Biochemist: The target is molybdenum cofactor guanylyltransferase from *Francisella*, the enzyme that attaches a guanine nucleotide to the molybdenum cofactor. The sequence may be only one domain of it.
Target sequence: MSISTKKYAGIILAGGLSSRMGKDKSYLNINGKTFLQKSYETLHSVLGDHVYISGHYQGYKCLSDKYPKSGPASAILGISDYLLEDGYKKVVIIPVDMPYIEKSTILKGFERLAKFEAKAVIFDSYFLPCWLDIRNLNKAATTIQSPQNISIKKLLFDNMDCISIQSENIYAKNFININTPNDFNMLNGDKSK
The binder is a 63-residue minibinder.
Starting binder sequence: SEKHAEVMKQIRKLARRAVREGMTLEEVQAEQAAFLKRMGYREGSADFNEYMDLVTELFQEMR
How does it sit?

Structural biologist: Helices 1 and 3 of the binder do the work. They cover the target's helix around Arg112, Lys115 and Phe116, the loop at Glu117 and Ala118, and the strand from Ile163 to Ile165. From helix 1, the binder's His4 hydrogen-bonds to the target's Glu117, Met8 rests on Phe116 and Glu117, and the side chain of Arg12 hydrogen-bonds to the backbone of those same two residues. From helix 3, Leu54 and Leu58 cover Phe116, Met62 meets Ile163, Glu57 forms salt bridges with Arg112 and Lys115, and Glu61 forms one with Arg112. The backbones of Glu61 and Arg63 both hydrogen-bond to the target's Gln166. Everything here, poses and binding effects alike, comes from computer prediction; nothing has been measured.

Biochemist: Take a first candidate with R38K in helix 2 and E57D and E61L in helix 3. Would these mutations make the binder better?

Structural biologist: Probably not; the candidate is predicted to be far worse, so the starting design remains the template. Glu57 and Glu61 both pair with the target's Arg112 in the template, and Glu57 also pairs with Lys115. With the mutations, the model no longer settles on a placement for the binder. Losing a carboxylate at 61 and shortening the one at 57 may weaken the hold on that basic patch, but the three changes can't be separated. Arg38 has no steady contact with the target to lose.

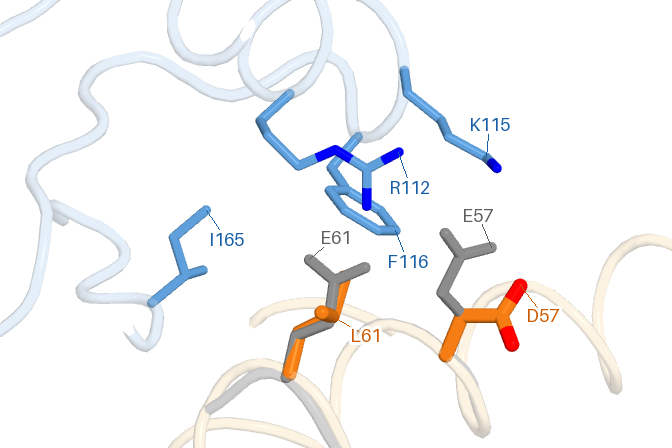
Close-up of E61L and E57D, with old side chains gray, new ones orange and the target's Arg112, Lys115, Phe116 and Ile165 blue, the variant laid onto the earlier design's pose. Throughout, dashed lines are the polar contacts of just the one model drawn; the discussion ignores those that don't recur across predictions.

Biochemist: Next, M8R in helix 1 with E57H and E61H in helix 3. Would this set disrupt binding to the target?

Structural biologist: Yes, binding is predicted to be badly disrupted, and the template stands. Met8 gives up a greasy contact with the target's Phe116 and Glu117, while both acids facing Arg112 become histidines. No dependable pose comes back. A likely factor is charge, since histidine can't offer a basic patch the negative partner that glutamate does. How much M8R adds is unknown.

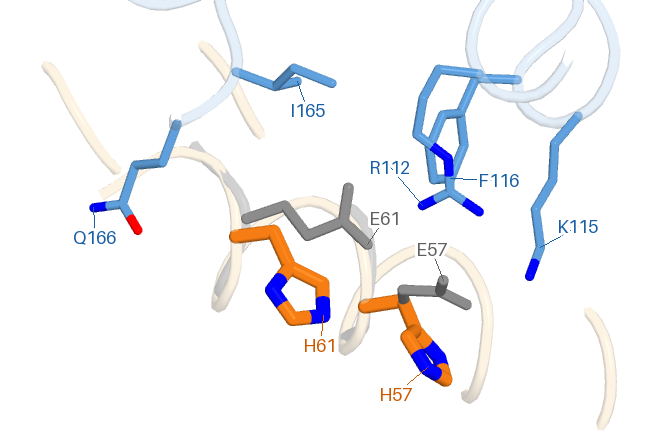
Close-up of E61H and E57H with the target's Arg112, Lys115, Phe116, Ile165 and Gln166, the variant laid onto the earlier design's pose.

Biochemist: Now a single mutation, G22K, in the loop after helix 1. Tell me whether it affects how the binder binds the target.

Structural biologist: It seems to: predicted binding improves, and Lys22 is carried forward in the template. Neither the old glycine nor the new lysine has a steady contact with the target, so the interface doesn't explain the gain. Lysine is less flexible than glycine and might steady the loop, but that is only a guess.

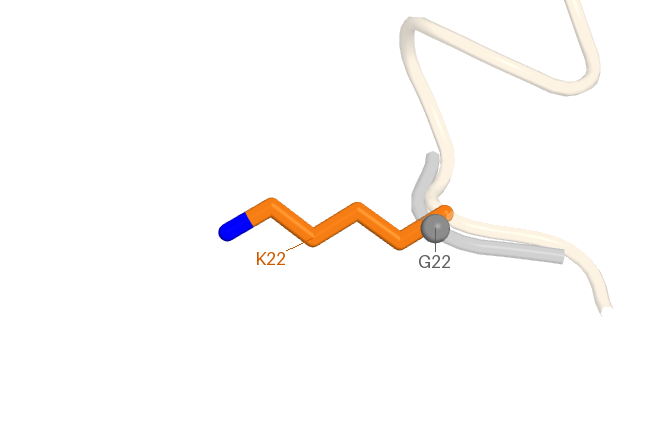
Close-up of G22K, with no target residue close enough to be drawn.

Biochemist: On that template, consider R16E in helix 1 with L58Y and E61R in helix 3. Is this candidate a tighter or a looser binder of the target?

Structural biologist: Much looser, by prediction, so the template doesn't change. In it, the side chain of Arg16 hydrogen-bonds to the backbone of the target's Asp161, Leu58 covers Phe116, and Glu61 pairs with Arg112. The candidate has no reliable pose. Two of the swaps bring like charges together, Glu16 near Asp161 and Arg61 near Arg112, and repulsion may contribute. The larger, more polar Tyr58 could matter too; nothing here isolates it.

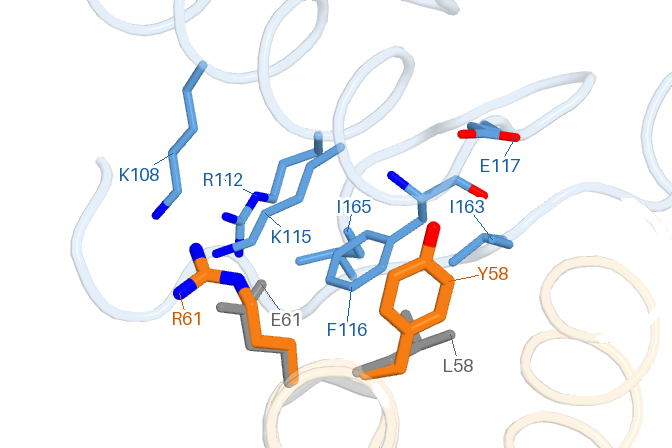
Close-up of E61R and L58Y with the target's Lys108, Arg112, Lys115, Phe116, Glu117, Ile163 and Ile165, the variant laid onto the earlier design's pose.

Biochemist: Then K9A and R16N in helix 1, together with E61L in helix 3. Should this combination be avoided?

Structural biologist: No, it is predicted to boost binding, and all three mutations join the template. Asn16 replaces arginine's hydrogen bond at Asp161 with a side-chain hydrogen bond to the backbone of the target's Cys162. Leu61 loses the salt bridge with Arg112 but lies against Arg112, Phe116 and Ile165, and its backbone keeps the hydrogen bond with Gln166. Glu57 loses its own link to Arg112 and holds on to Lys115. Greasy contact at 61 may repay the lost charge pairing, though the gain belongs to the trio. Position 9 touches nothing on the target before or after.

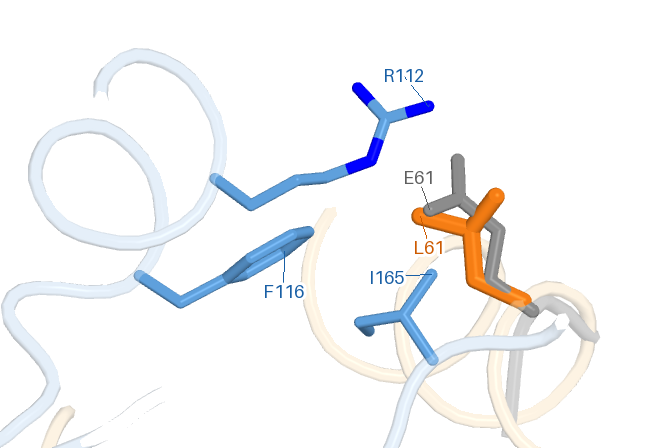
Close-up of E61L with the target's Arg112, Phe116 and Ile165.

Biochemist: With Leu61 and Asn16 now in place, take M8L in helix 1, L58V in helix 3 and R63S at the C-terminal end. Is complex formation with the target favoured or disfavoured?

Structural biologist: Strongly disfavoured, according to the model, and the template is kept. Met8 and Leu58 both rest on the target's Phe116, and the candidate loses any confident placement. Valine is smaller than leucine and may fill less of the space over that ring. Arg63 contributes a hydrogen bond from its backbone to Gln166, which serine could in principle also make, so its share of the damage is unclear.

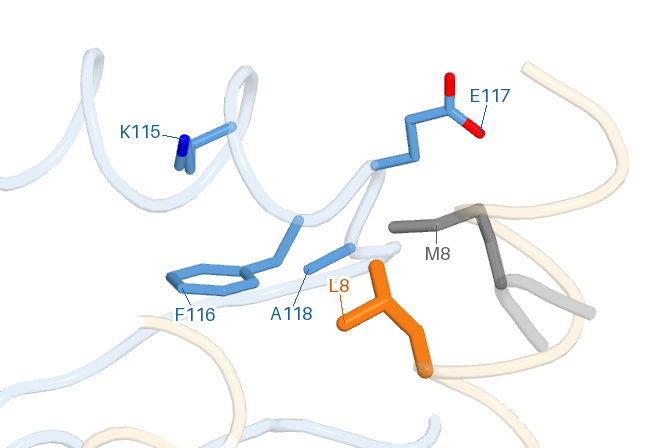
Close-up of M8L with the target's Lys115, Phe116, Glu117 and Ala118.

Biochemist: Here is a single change in helix 1, N16Q. Would it make the binder better?

Structural biologist: Probably not; it looks far worse in the predictions, and Asn16 stays. The asparagine side chain hydrogen-bonds to the backbone of the target's Cys162. Glutamine carries the same amide on a longer side chain, yet the predicted pose falls apart. Since this mutation stands alone, the loss is its own, and the extra length is the likeliest reason.

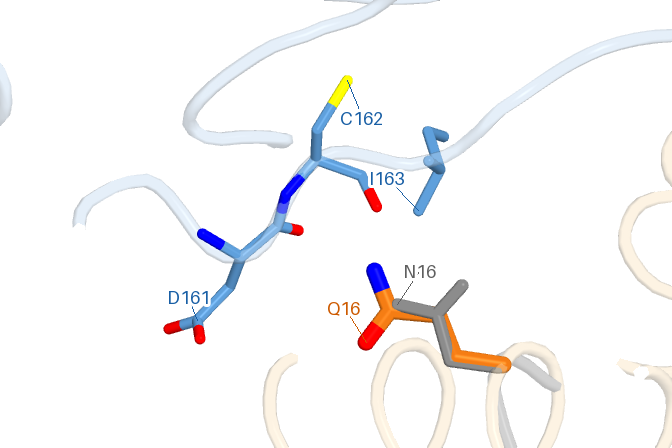
Close-up of N16Q with the target's Asp161, Cys162 and Ile163, the variant laid onto the earlier design's pose.

Biochemist: And R42K, in the loop between helices 2 and 3? Would it disrupt binding to the target?

Structural biologist: No, binding looks undisturbed in the prediction. Residue 42 has no steady contact with the target as arginine or as lysine, and the positive charge is kept, so little should change. With no gain to carry forward, the template retains Arg42.

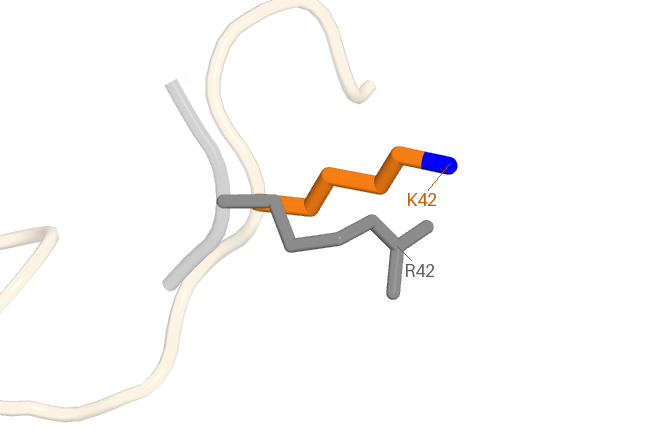
Close-up of R42K, with no target residue close enough to be drawn.

Biochemist: L36T sits in helix 2, also away from the target. Tell me whether it affects how the binder binds.

Structural biologist: It seems to: binding is predicted to weaken sharply, so Leu36 remains. The leucine has no steady contact with the target, so no lost contact explains this, yet the binder can no longer be placed with confidence. Leu36 may help hold the binder's own helices together, a job for which the smaller, more polar threonine is poorly suited.

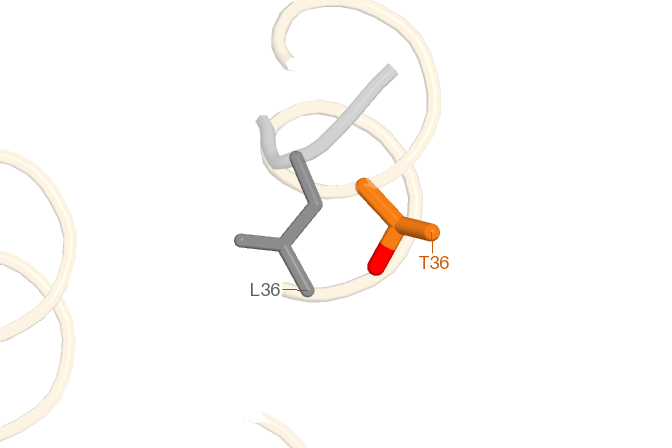
Close-up of L36T, with no target residue close enough to be drawn and the variant laid onto the earlier design's pose.

Biochemist: Now A5E and A18G in helix 1, with E57D in helix 3. Relative to the template, is this a tighter or a looser binder of the target?

Structural biologist: Looser, by prediction, though the pose survives; the template is unchanged. Asp57 still pairs with the target's Lys115 and still touches Phe116, as Glu57 does. Positions 5 and 18 make no steady contact either way. The listed contacts therefore don't account for the drop. Glycine tends to loosen a helix, so A18G is one suspect among three.

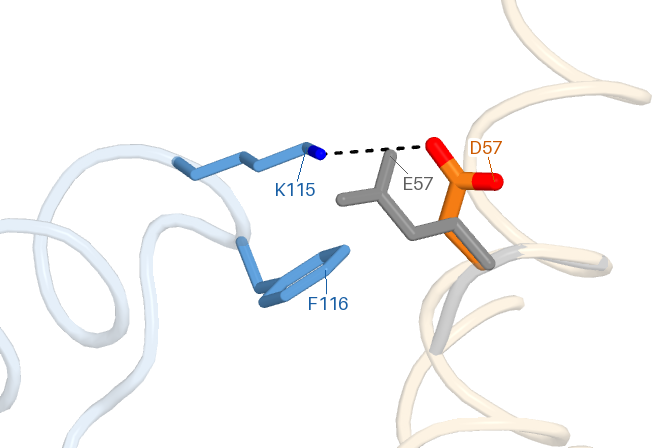
Close-up of E57D with the target's Lys115 and Phe116.

Biochemist: Three neighbours in helix 3 come next: L54M, L61M and M62V. Should they be avoided?

Structural biologist: Yes, as a set: predicted binding drops, and the template stays put. Met61 keeps all of Leu61's contacts. Met54, however, loses the target's Lys115 and holds only Phe116, while Val62 gives up Ile163 for faint contact with Ser164, Ile165 and Gln166. Nearby, Glu57 no longer touches Phe116, and the backbone of Arg63 trades its hydrogen bond with Gln166 for one with Ser164, its side chain now reaching Asp124. The shorter valine may let this end of the helix shift, but the set can't be divided.

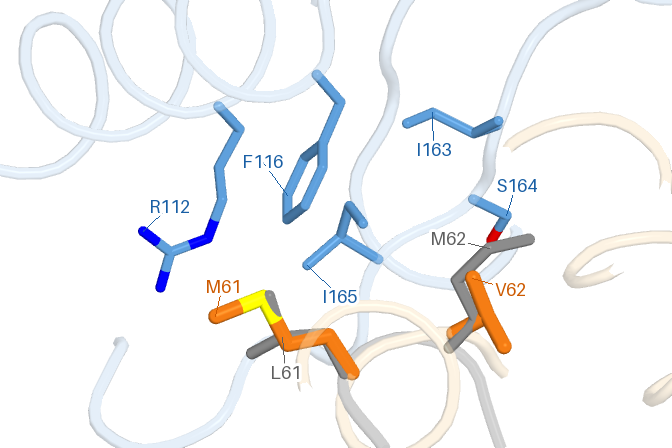
Close-up of L61M and M62V with the target's Arg112, Phe116, Ile163, Ser164 and Ile165.

Biochemist: What about H4R and M8Y in helix 1 with L54V in helix 3? Is complex formation with the target favoured or disfavoured?

Structural biologist: Strongly disfavoured, on the computed evidence, so none of the three is adopted. The contacts look respectable. Arg4 turns a hydrogen bond with the target's Glu117 into a salt bridge, Tyr8 still lies on Phe116 and Glu117, and Arg12 gains contact with Ile163. The one listed loss is Val54's contact with Lys115, which fits a smaller side chain. That hardly explains so large a fall, and an added salt bridge clearly doesn't guarantee a better candidate.

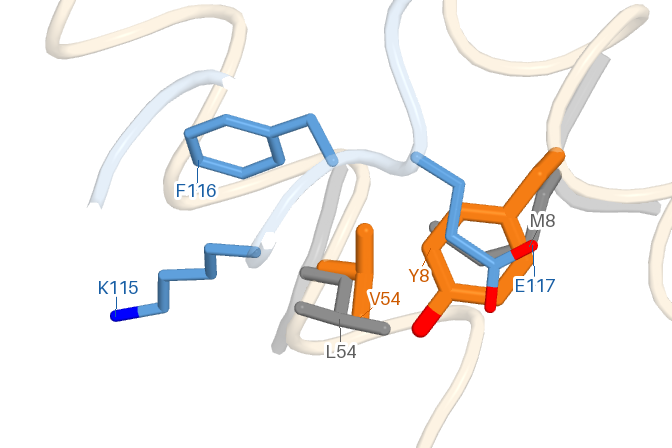
Close-up of M8Y and L54V with the target's Lys115, Phe116 and Glu117.

Biochemist: Consider R12M in helix 1, E57G in helix 3 and R63G at the C-terminus. Would they make the binder better?

Structural biologist: Probably not; the prediction is far worse, and the template holds. Arg12's side chain hydrogen-bonds to the backbone of the target's Phe116 and Glu117, and Glu57 pairs with Lys115. Methionine can't replace those hydrogen bonds, nor glycine that charge, which may be why no trustworthy pose remains. Arg63 bonds to Gln166 through its backbone, so the effect of R63G is harder to judge.

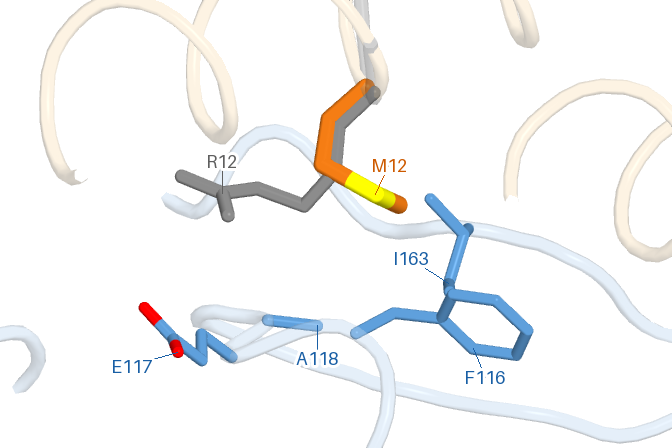
Close-up of R12M with the target's Phe116, Glu117, Ala118 and Ile163, the variant laid onto the earlier design's pose.

Biochemist: Back in helix 3, would L58I, Q60H and L61M together disrupt binding to the target?

Structural biologist: Yes, severely, if the prediction holds, and the template is again retained. Leu58 covers the target's Phe116, Leu61 spans Arg112, Phe116 and Ile165, and Gln60 only grazes Gln166. The candidate has no settled pose. Isoleucine is as greasy as leucine but branches differently, so shape at 58 may matter; the other two mutations keep that from being certain.

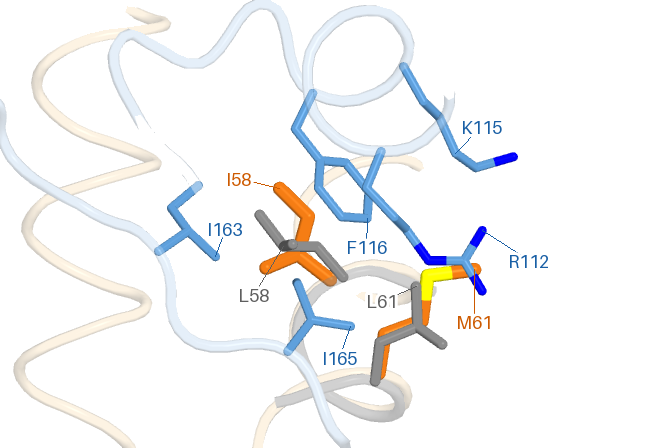
Close-up of L61M and L58I with the target's Arg112, Lys115, Phe116, Ile163 and Ile165.

Biochemist: E57D now appears by itself. Tell me whether it affects how the binder binds the target.

Structural biologist: It seems to: binding is predicted to weaken, plainly though not drastically, and Glu57 is kept. Aspartate preserves the salt bridge with the target's Lys115 but loses contact with Phe116. Its side chain is shorter with the same charge, so reach is the probable difference. Here the effect belongs to E57D alone.

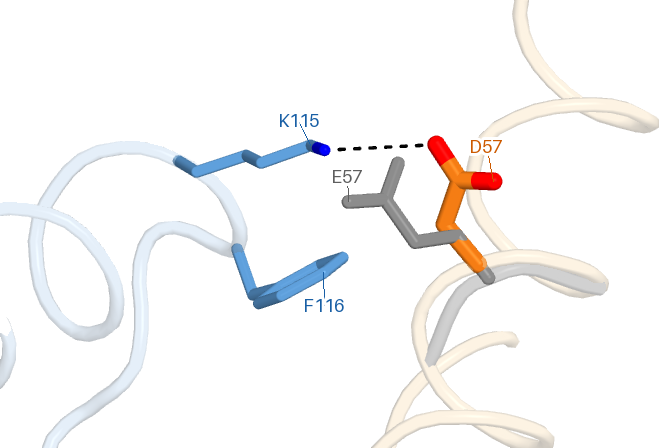
Close-up of E57D with the target's Lys115 and Phe116.

Biochemist: Next, R38K in helix 2 with E50K and D53S in helix 3. Is this candidate a tighter or a looser binder than the template?

Structural biologist: Tighter, by prediction, and all three mutations enter the template. None of these positions has a steady contact with the target, before or after. The one listed gain is elsewhere: the backbone of Met62 now hydrogen-bonds to the target's Gln166. Two negative charges leave helix 3, which might ease its approach to the target's basic residues, but the contacts don't show that, and the credit is shared.

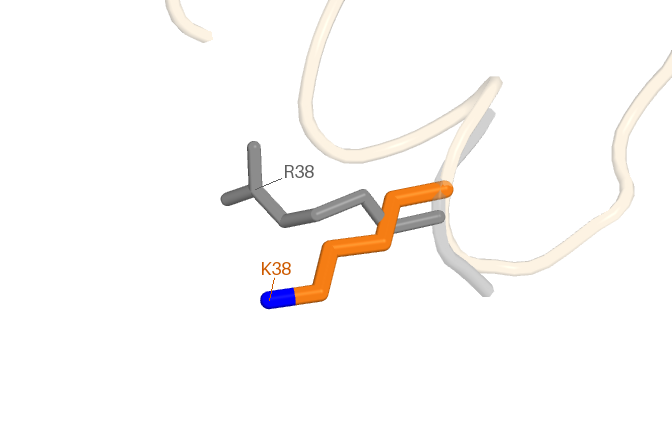
Close-up of R38K, with no target residue close enough to be drawn.

Biochemist: On this updated template, take R12P in helix 1 with E57A and L58V in helix 3. Should they be avoided?

Structural biologist: Yes, predicted binding drops sharply, and the template keeps all three original residues. Arg12's hydrogen bonds, Glu57's salt bridge with the target's Lys115 and Leu58's cover over Phe116 are all put at risk at once, and no convincing pose is left. Proline commonly breaks helices, so R12P may harm helix 1 as well as its contacts, but the shares can't be assigned.

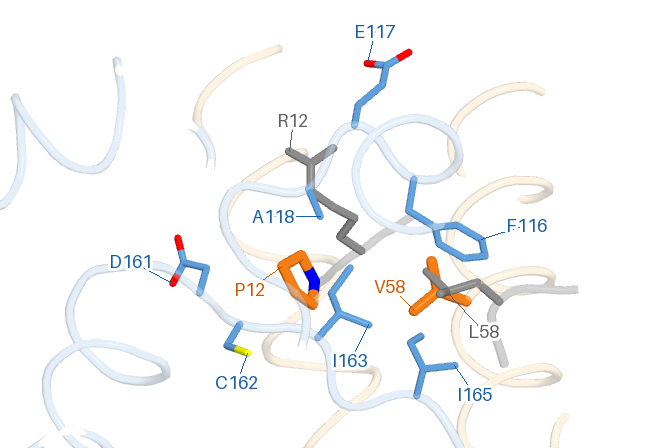
Close-up of R12P and L58V with the target's Phe116, Glu117, Ala118, Asp161, Cys162, Ile163 and Ile165.

Biochemist: And L58F, alone in helix 3? Is complex formation with the target favoured or disfavoured by it?

Structural biologist: Strongly disfavoured, as modelled, so Leu58 stays. Phe58 still touches the target's Phe116, but its neighbours lose ground: Leu54 leaves Lys115, Glu57 leaves Phe116 and Leu61 leaves Ile165. The bulkier ring probably pushes the helix out of its best fit. With no other mutation present, this loss can be laid to L58F.

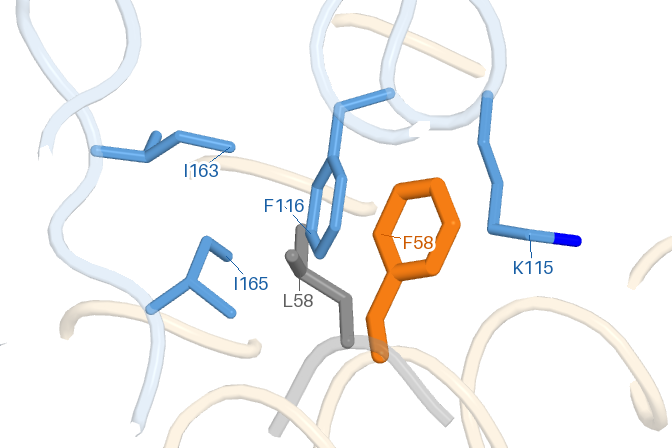
Close-up of L58F with the target's Lys115, Phe116, Ile163 and Ile165.

Biochemist: Which design is the overall best, then?

Structural biologist: The template that came out of R38K, E50K and D53S. Relative to the start it carries K9A, R16N, G22K, R38K, E50K, D53S and E61L, and it is predicted to bind far better.
Final binder sequence: SEKHAEVMAQIRKLANRAVREKMTLEEVQAEQAAFLKKMGYREGSADFNKYMSLVTELFQLMR

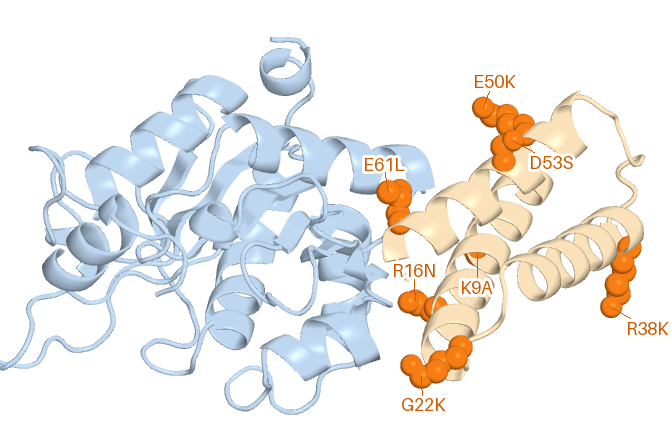
The whole final complex, with the target pale blue, the binder pale orange and the side chains that differ from the start shown as orange spheres.

Biochemist: So what does this target want from a binder?

Structural biologist: The predictions favor a greasy helix 3 over the target's Phe116, with polar contacts around it. Leucine at 58 is the clearest need: phenylalanine alone is very costly, and tyrosine, valine and isoleucine appear only in losing sets. Position 57 favors glutamate, long enough to reach Lys115 and Phe116 together; aspartate alone is worse. Leucine suits 61 in the final setting, although it also appears in the failed first candidate, so its value may depend on its companions.

On helix 1, position 16 favors a short amide that reaches the backbone of Cys162, and glutamine alone is very costly. Arginine at 12 looks valuable for its hydrogen bonds to the backbone of Phe116 and Glu117, though it is only ever changed in company. The same caution covers His4, Met8, Leu54 and Met62: every set that alters them loses, but none isolates them.

Away from the interface, the predictions favor keeping Leu36, while position 42 accepts lysine or arginine, and Lys22 helps for reasons the contacts don't reveal. What they advise against is bulk at 58, a shortened acid at 57, a lengthened amide at 16, and trusting a new salt bridge to rescue a poor fit.